The target is an RNA polymerase sigma-70 region 2 domain-containing protein from Planctomycetia.

Target sequence: MPKTPGSLLDRLREQPNPHDWQQFVKLFSPILFRWVRRFGVAENDVEDVLQELFILLFKRLASFVVDPNKSFHAWLWTVTRNFVYDWQERTRPPLPAEFLEQLAAPDEVSAEESREFARILVERGLAIIQNDFQPNTWAVFLAVAIEKRSGAEVARQYHMTANAVYLTYSRVLYRLRTELTGFWE

Starting minibinder: LKELIEQGKQIENSPNPKADFDDFMRDVIDYNEEHPDDDDDDDEEFLELLEELISLFSRLWMILYLGISN

Folding the sequences together gives this model.
Amino acid sequence: MPKTPGSLLDRLREQPNPHDWQQFVKLFSPILFRWVRRFGVAENDVEDVLQELFILLFKRLASFVVDPNKSFHAWLWTVTRNFVYDWQERTRPPLPAEFLEQLAAPDEVSAEESREFARILVERGLAIIQNDFQPNTWAVFLAVAIEKRSGAEVARQYHMTANAVYLTYSRVLYRLRTELTGFWE
Amino acid sequence: LKELIEQGKQIENSPNPKADFDDFMRDVIDYNEEHPDDDDDDDEEFLELLEELISLFSRLWMILYLGISN
């Protein structure tokens, strides 16, 4: 009896492995790069900070528990913000408190940041799962999802039924949702 | 097919929209898998209903996972 593939988060928590970690790093690097820069880390230091941050995240992901009142996004934001503040205290002279308050990142994620997080998560998540699909299957998905073409038009081009085109579309979106389970909150 | 569409219309206002949408996505995929080669079905009403179902699927997916709402 075949088992349904687990989400990336579930696999990292239960059976961590280098491939899934590489996918996690690819998924979150663009987001964390932007956040670390926003928190005041100079561009020349960002790669070192990200490397240390991913090491921390590797240790902390196994213990991450979904809280109905807290999301993975909010947790990641908080862990990143606190890590950067601690890193800055270790590596830079203290700044005046007034100046630090002007640079301090918000304690909570804004609505704009939540939308940007979701958009990047989808974009990067599609790149991660793309390799699980045949090239023609992926082309059909893109034709419907990105080019907004009707199932009938795409079906004619690829010599499929409209139902088969929409099966492809639905499966890719479901696979994306499944892969990223736990990260959407 | 019409039943699936009605199921989907109720999700946005349900007590747990993400859980209901997860069930909906599985039901849509199960329906499509039962008809993987409906290649000779040129029924215009069937195509219109299928398009409505997928449009609803897409809209709910974007609302619930991208936070894009009208």

Every structure and binding effect described here is computed, not measured.

Design 1 makes the replacements I29T+Y65F in the starting binder, our first reference. I29 rests against the target's S170, R171 and Y174, while Y65 lies on the target's R177 and W184 and hydrogen-bonds to R177. Predicted affinity decreases sharply, and no reliable bound structure emerges. Threonine offers less nonpolar surface and phenylalanine lacks the hydroxyl, so either could be responsible.

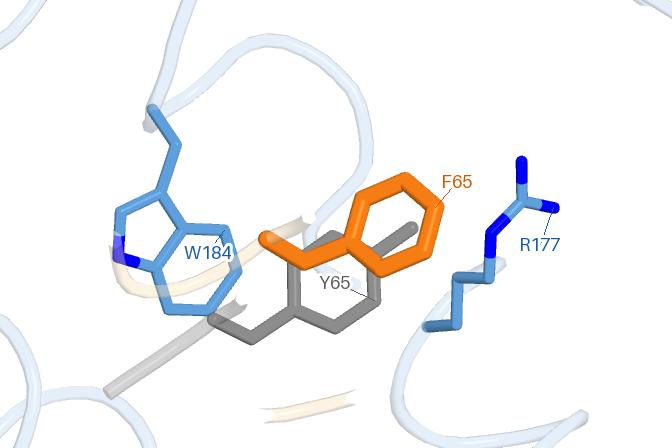
Y65F beside the target's R177 and W184, with the old side chain gray, the new one orange and target residues blue. In every panel, a dashed line is a polar contact in that particular model; the text follows the consensus of the predictions, so the two can differ.

Design 2 is K18R+F46Y. K18 only grazes the target's W184, and F46 has no consistent partner. Predicted binding is stronger, making this the reference. R18 brushes the target's W184 and E185, and Y46 just reaches its N163. Both offer new ways to hydrogen-bond, but such light contacts hardly explain the gain.

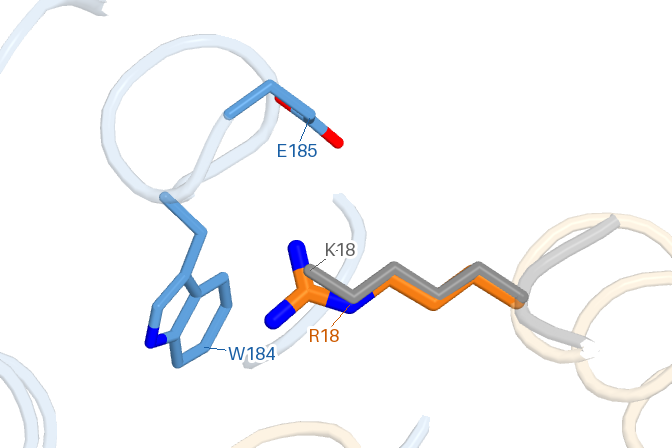
K18R with the target's W184 and E185.

Design 3 combines E33K+L50F+E51Q. E33 touches the target's L167 and forms a salt bridge with R171, L50 sits against its A162, N163 and Y166, and E51 also leans on Y166. Predicted binding is far weaker, with no dependable placement of the binder. A lysine facing arginine, or a ring crowding the leucine's site, might be the cause.

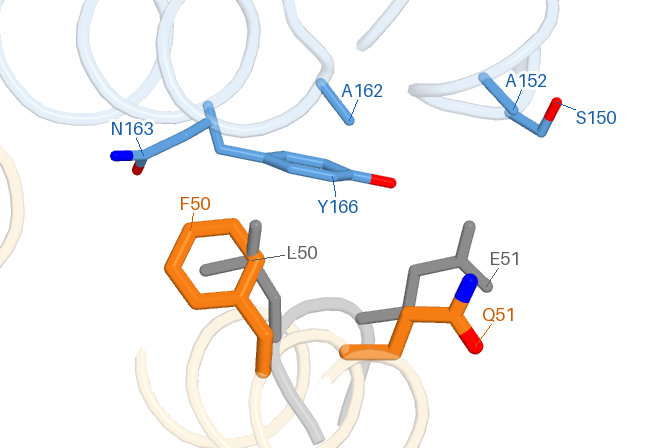
L50F+E51Q near the target's A162, N163 and Y166.

In design 4, M25V+L66Y, the methionine being replaced covers the target's Y174 and R177, and the leucine meets its A118 and V122. The result is a large decrease in predicted affinity, and the binder's position is again uncertain. Valine is shorter and less suited to a helix, while tyrosine may be too bulky for that small nonpolar patch.

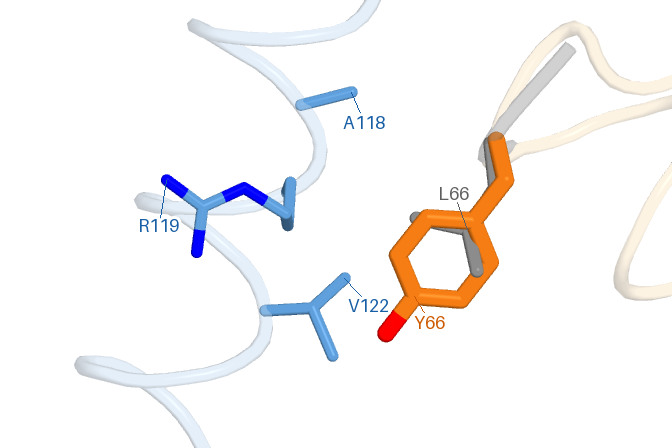
L66Y, overlaid on the earlier design's pose, with the target's A118, R119 and V122.

Design 5 brings R26I+I54M. R26 hydrogen-bonds to the target's Y174, and I54 lies against its Y166 and Y169. Predicted affinity increases, and this becomes the reference. I26 now makes nonpolar contact with Y174, M54 keeps both tyrosine partners, and the binder's Y46 gains a hydrogen bond to N163. Greasy side chains probably suit these aromatic rings, though neither replacement is tested alone.

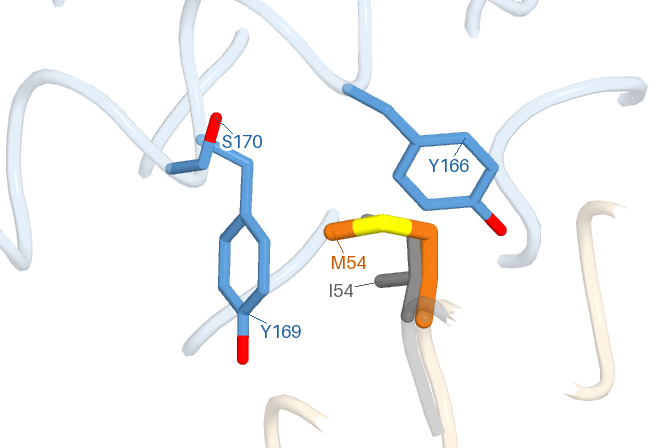
I54M with the target's Y166, Y169 and S170.

Design 6 pairs M25Y+E33K, changing the methionine on the target's Y174 and R177 and the glutamate that touches L167 and pairs with R171. Predicted binding is much weaker. Y25 hydrogen-bonds to the backbone of the target's L173 and Y174 but leaves R177, and K33 retains only L167. The new bonds apparently cannot offset a poorer fit, repulsion from R171, or both.

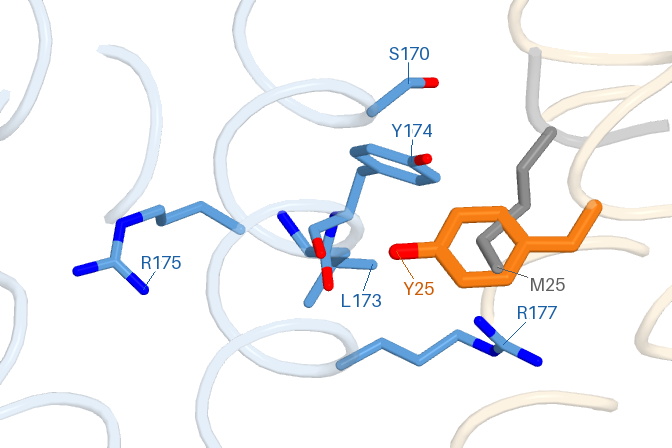
M25Y among the target's L173, Y174 and R177.

Design 7 is N32S+F57Q+L66W. N32 hydrogen-bonds to the target's N163 and touches Y166 and L167. F57 covers the target's Y169, S170 and L173, and L66 its A118 and V122. Here predicted affinity decreases steeply. S32 still bonds to N163 but loses Y166, Q57 keeps only a hydrogen bond to S170, and W66 shifts to R119 and V122. The binder's W61 also loses V122. Giving up the ring at 57 is a plausible cost, as is crowding at 66.

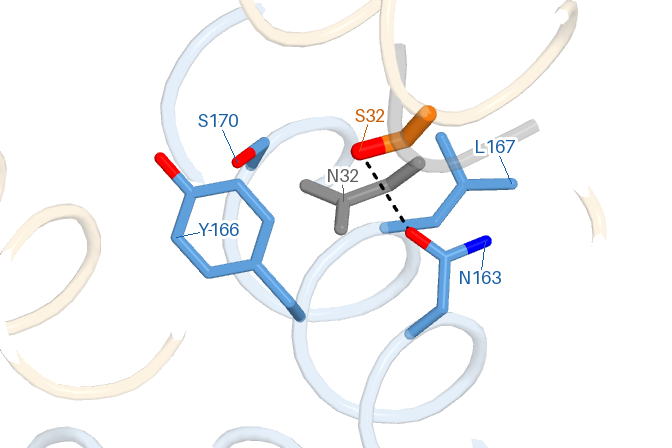
N32S with the target's N163, Y166 and L167.

Design 8 tries G8A+N32L+P36A. G8 makes no lasting target contact, N32 has its hydrogen bond to the target's N163, and the loop residue P36 skims T161 and N163. Predicted binding is about the same, so design 5 remains the reference. A8 stays clear of the target, L32 lies against N163, Y166 and L167, and A36 forms a backbone hydrogen bond with T161. Leucine's nonpolar contact may make up for asparagine's lost bond.

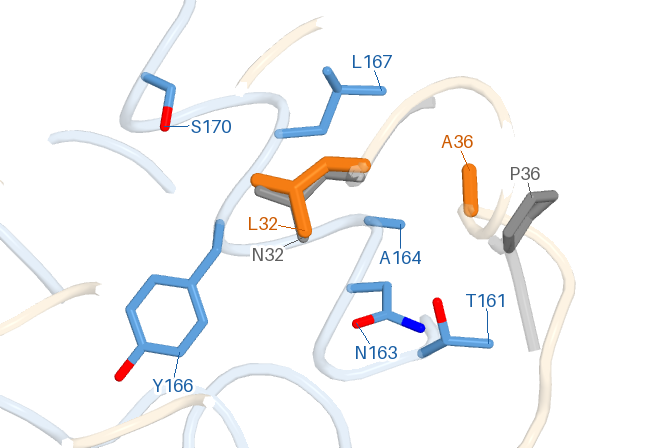
N32L+P36A near the target's T161, N163, Y166 and L167.

Design 9, N32L+S58E, replaces the same asparagine along with a serine that hydrogen-bonds to the target's Y169. There is little change in predicted affinity. L32 keeps the same neighbors, and E58 forms a salt bridge with the target's K148, which looks like an even trade of polar contacts.

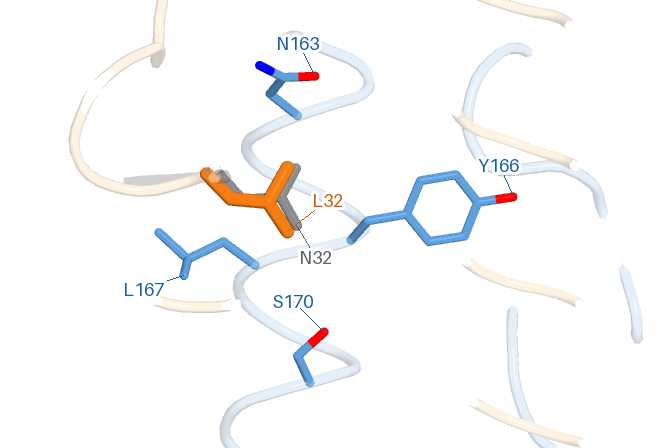
N32L with the target's N163, Y166 and L167.

Design 10 is N32L+P36A, again changing the residues by the target's N163 and T161, now with G8 intact. Predicted affinity holds steady. L32 and A36 make the contacts seen in design 8, and the matching outcome suggests that G8A matters little.

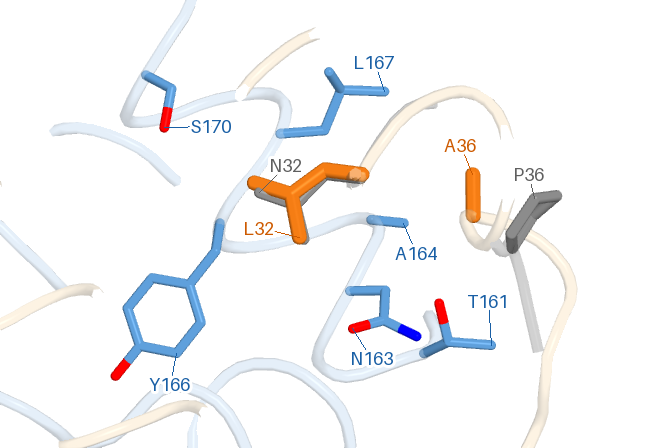
N32L+P36A with the target's T161, N163 and L167.

Design 11 introduces E33A+D38F. E33 holds the salt bridge to the target's R171, while D38, in the loop, has no regular partner. Predicted binding is essentially unchanged, and the reference stays. A33 still touches the target's L167, and F38 grazes N163. Unless F38 compensates, the bridge is dispensable, so any harm from E33K would more likely come from adding a positive charge.

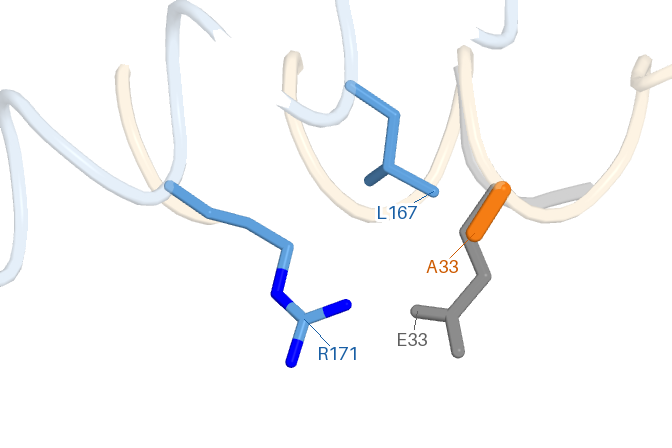
E33A with the target's L167 and R171.

Design 12 is D37G+S58E+M62A. D37 rests on the target's T161, S58 bonds to Y169, and M62 lightly touches K148. Stronger predicted binding makes this the reference. G37 skims the target's T161 and N163, E58 pairs with K148, and A62 falls out of contact. Since S58E brought no gain alongside N32L, the benefit may depend on a more flexible, less acidic loop or on alanine leaving room near K148.

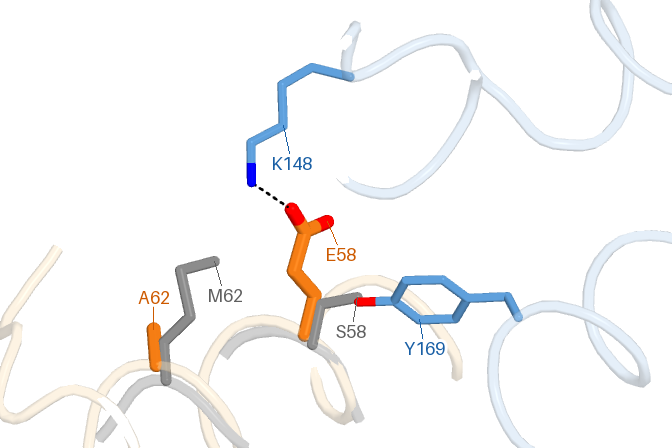
S58E+M62A with the target's K148 and Y169.

Design 13 makes R18D+F57Y. In the current reference, R18 hydrogen-bonds to the backbone of the target's W184, and F57 lies on Y169 and S170. A large decrease in predicted affinity follows. D18 loses contact, while Y57 bonds to the backbone of S170 and touches L173 instead of Y169. The target's nearby E185 may repel aspartate, and the added hydroxyl may push the ring out of place.

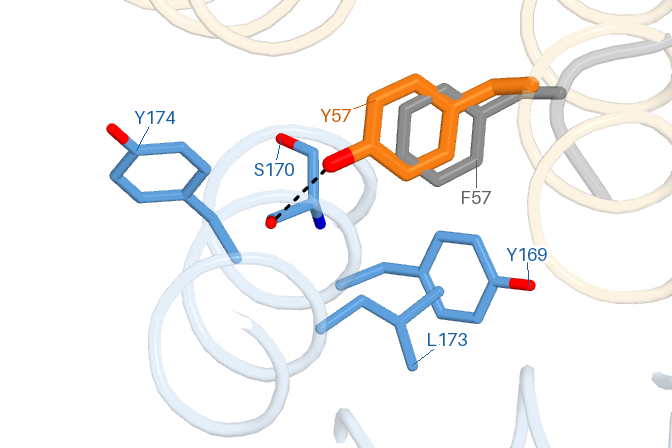
F57Y with the target's Y169, S170 and L173.

Design 14 combines M54P+E58D+Y65E. M54 contacts the target's Y166 and Y169, E58 pairs with K148, and Y65 covers R177 and W184. Predicted binding is considerably weaker. Yet those contacts persist, P54 adds the target's V144, and E65 forms a salt bridge with R177. The contacts do not explain the loss, but proline lacks the backbone hydrogen a helix needs and probably strains this one.

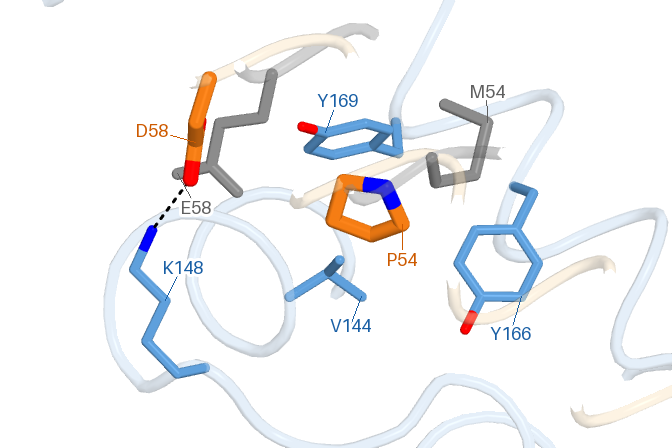
M54P+E58D with the target's V144, K148, Y166 and Y169, the old binder overlaid on the new pose.

Design 15 is L50F+E58W+L66I. L50 sits on the target's A162, N163 and Y166, E58 bridges to K148, and L66 touches V122. Predicted affinity decreases greatly. F50 loses A162, W58 exchanges the salt bridge for contact with Y169 and L173, and I66 stays on V122. L50F also appeared in design 3, hinting that a ring fits poorly here, though both times it has company.

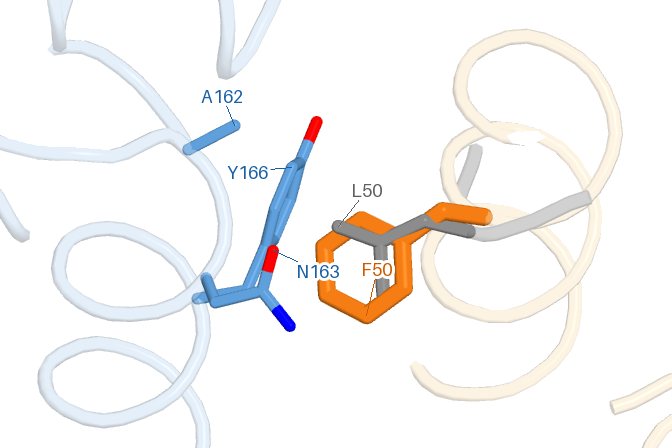
L50F with the target's A162, N163 and Y166.

Design 16 tries R18Y+G37M+E51D. R18 bonds to the backbone of the target's W184, G37 brushes T161 and N163, and E51 hydrogen-bonds to Y166. The predicted binding is much weaker. Y18 merely grazes the target's E185, M37 makes a backbone bond with N163, and D51 keeps Y166, while the binder's P36 loses its bond to T161. Losing the arginine or the loop's glycine could be to blame.

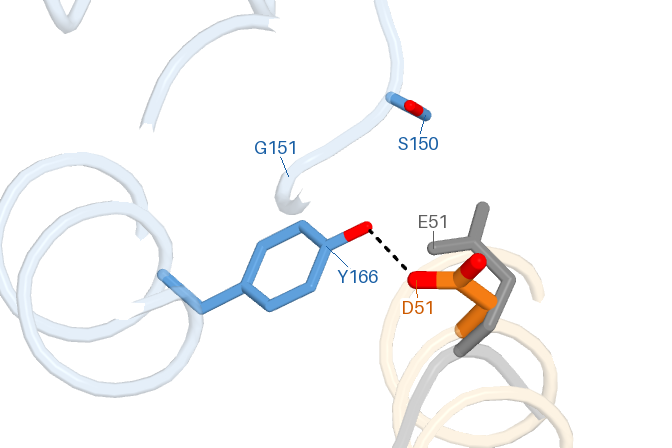
E51D with the target's S150, G151 and Y166.

The best overall is design 12, which carries K18R+R26I+D37G+F46Y+I54M+S58E+M62A. Its predicted binding is far stronger than the starting binder's, and its interface is modelled with confidence.

Final sequence: LKELIEQGKQIENSPNPRADFDDFMIDVIDYNEEHPGDDDDDDEEYLELLEELMSLFERLWAILYLGISN

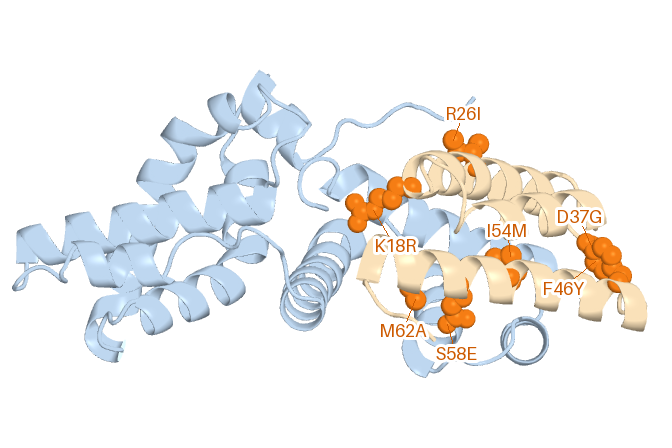
The final complex, target pale blue and binder pale orange, with side chains that differ from the start as orange spheres.

The predictions favor a binder whose second and third helices cover the target's helix from A162 to R177 with nonpolar side chains. M25, I26 and I29 gather around the target's Y174, while L50, M54 and F57 cover the stretch from A162 to S170. The large rings of W61 and Y65 meet the target's R177 and W184, and L66 reaches V122.

Around this core, the predictions favor arginine at binder position 18 near the target's W184, an acid at 22 facing R177, tyrosine at 46 by N163, and glutamates at 51 and 58 for Y166 and K148. Small residues at 37 and 62 belong to the best combination. Position 32 appears to accept asparagine or leucine, and 33 glutamate or alanine.

The replacements to avoid, judging from weaker predicted binding, are lysine facing the target's R171, proline within the third helix, aromatic rings at 50 or 66, more polar groups at 29 or 57, and the loss of M25, Y65 or R18. Each was tried only alongside other replacements, so these cautions remain inferences.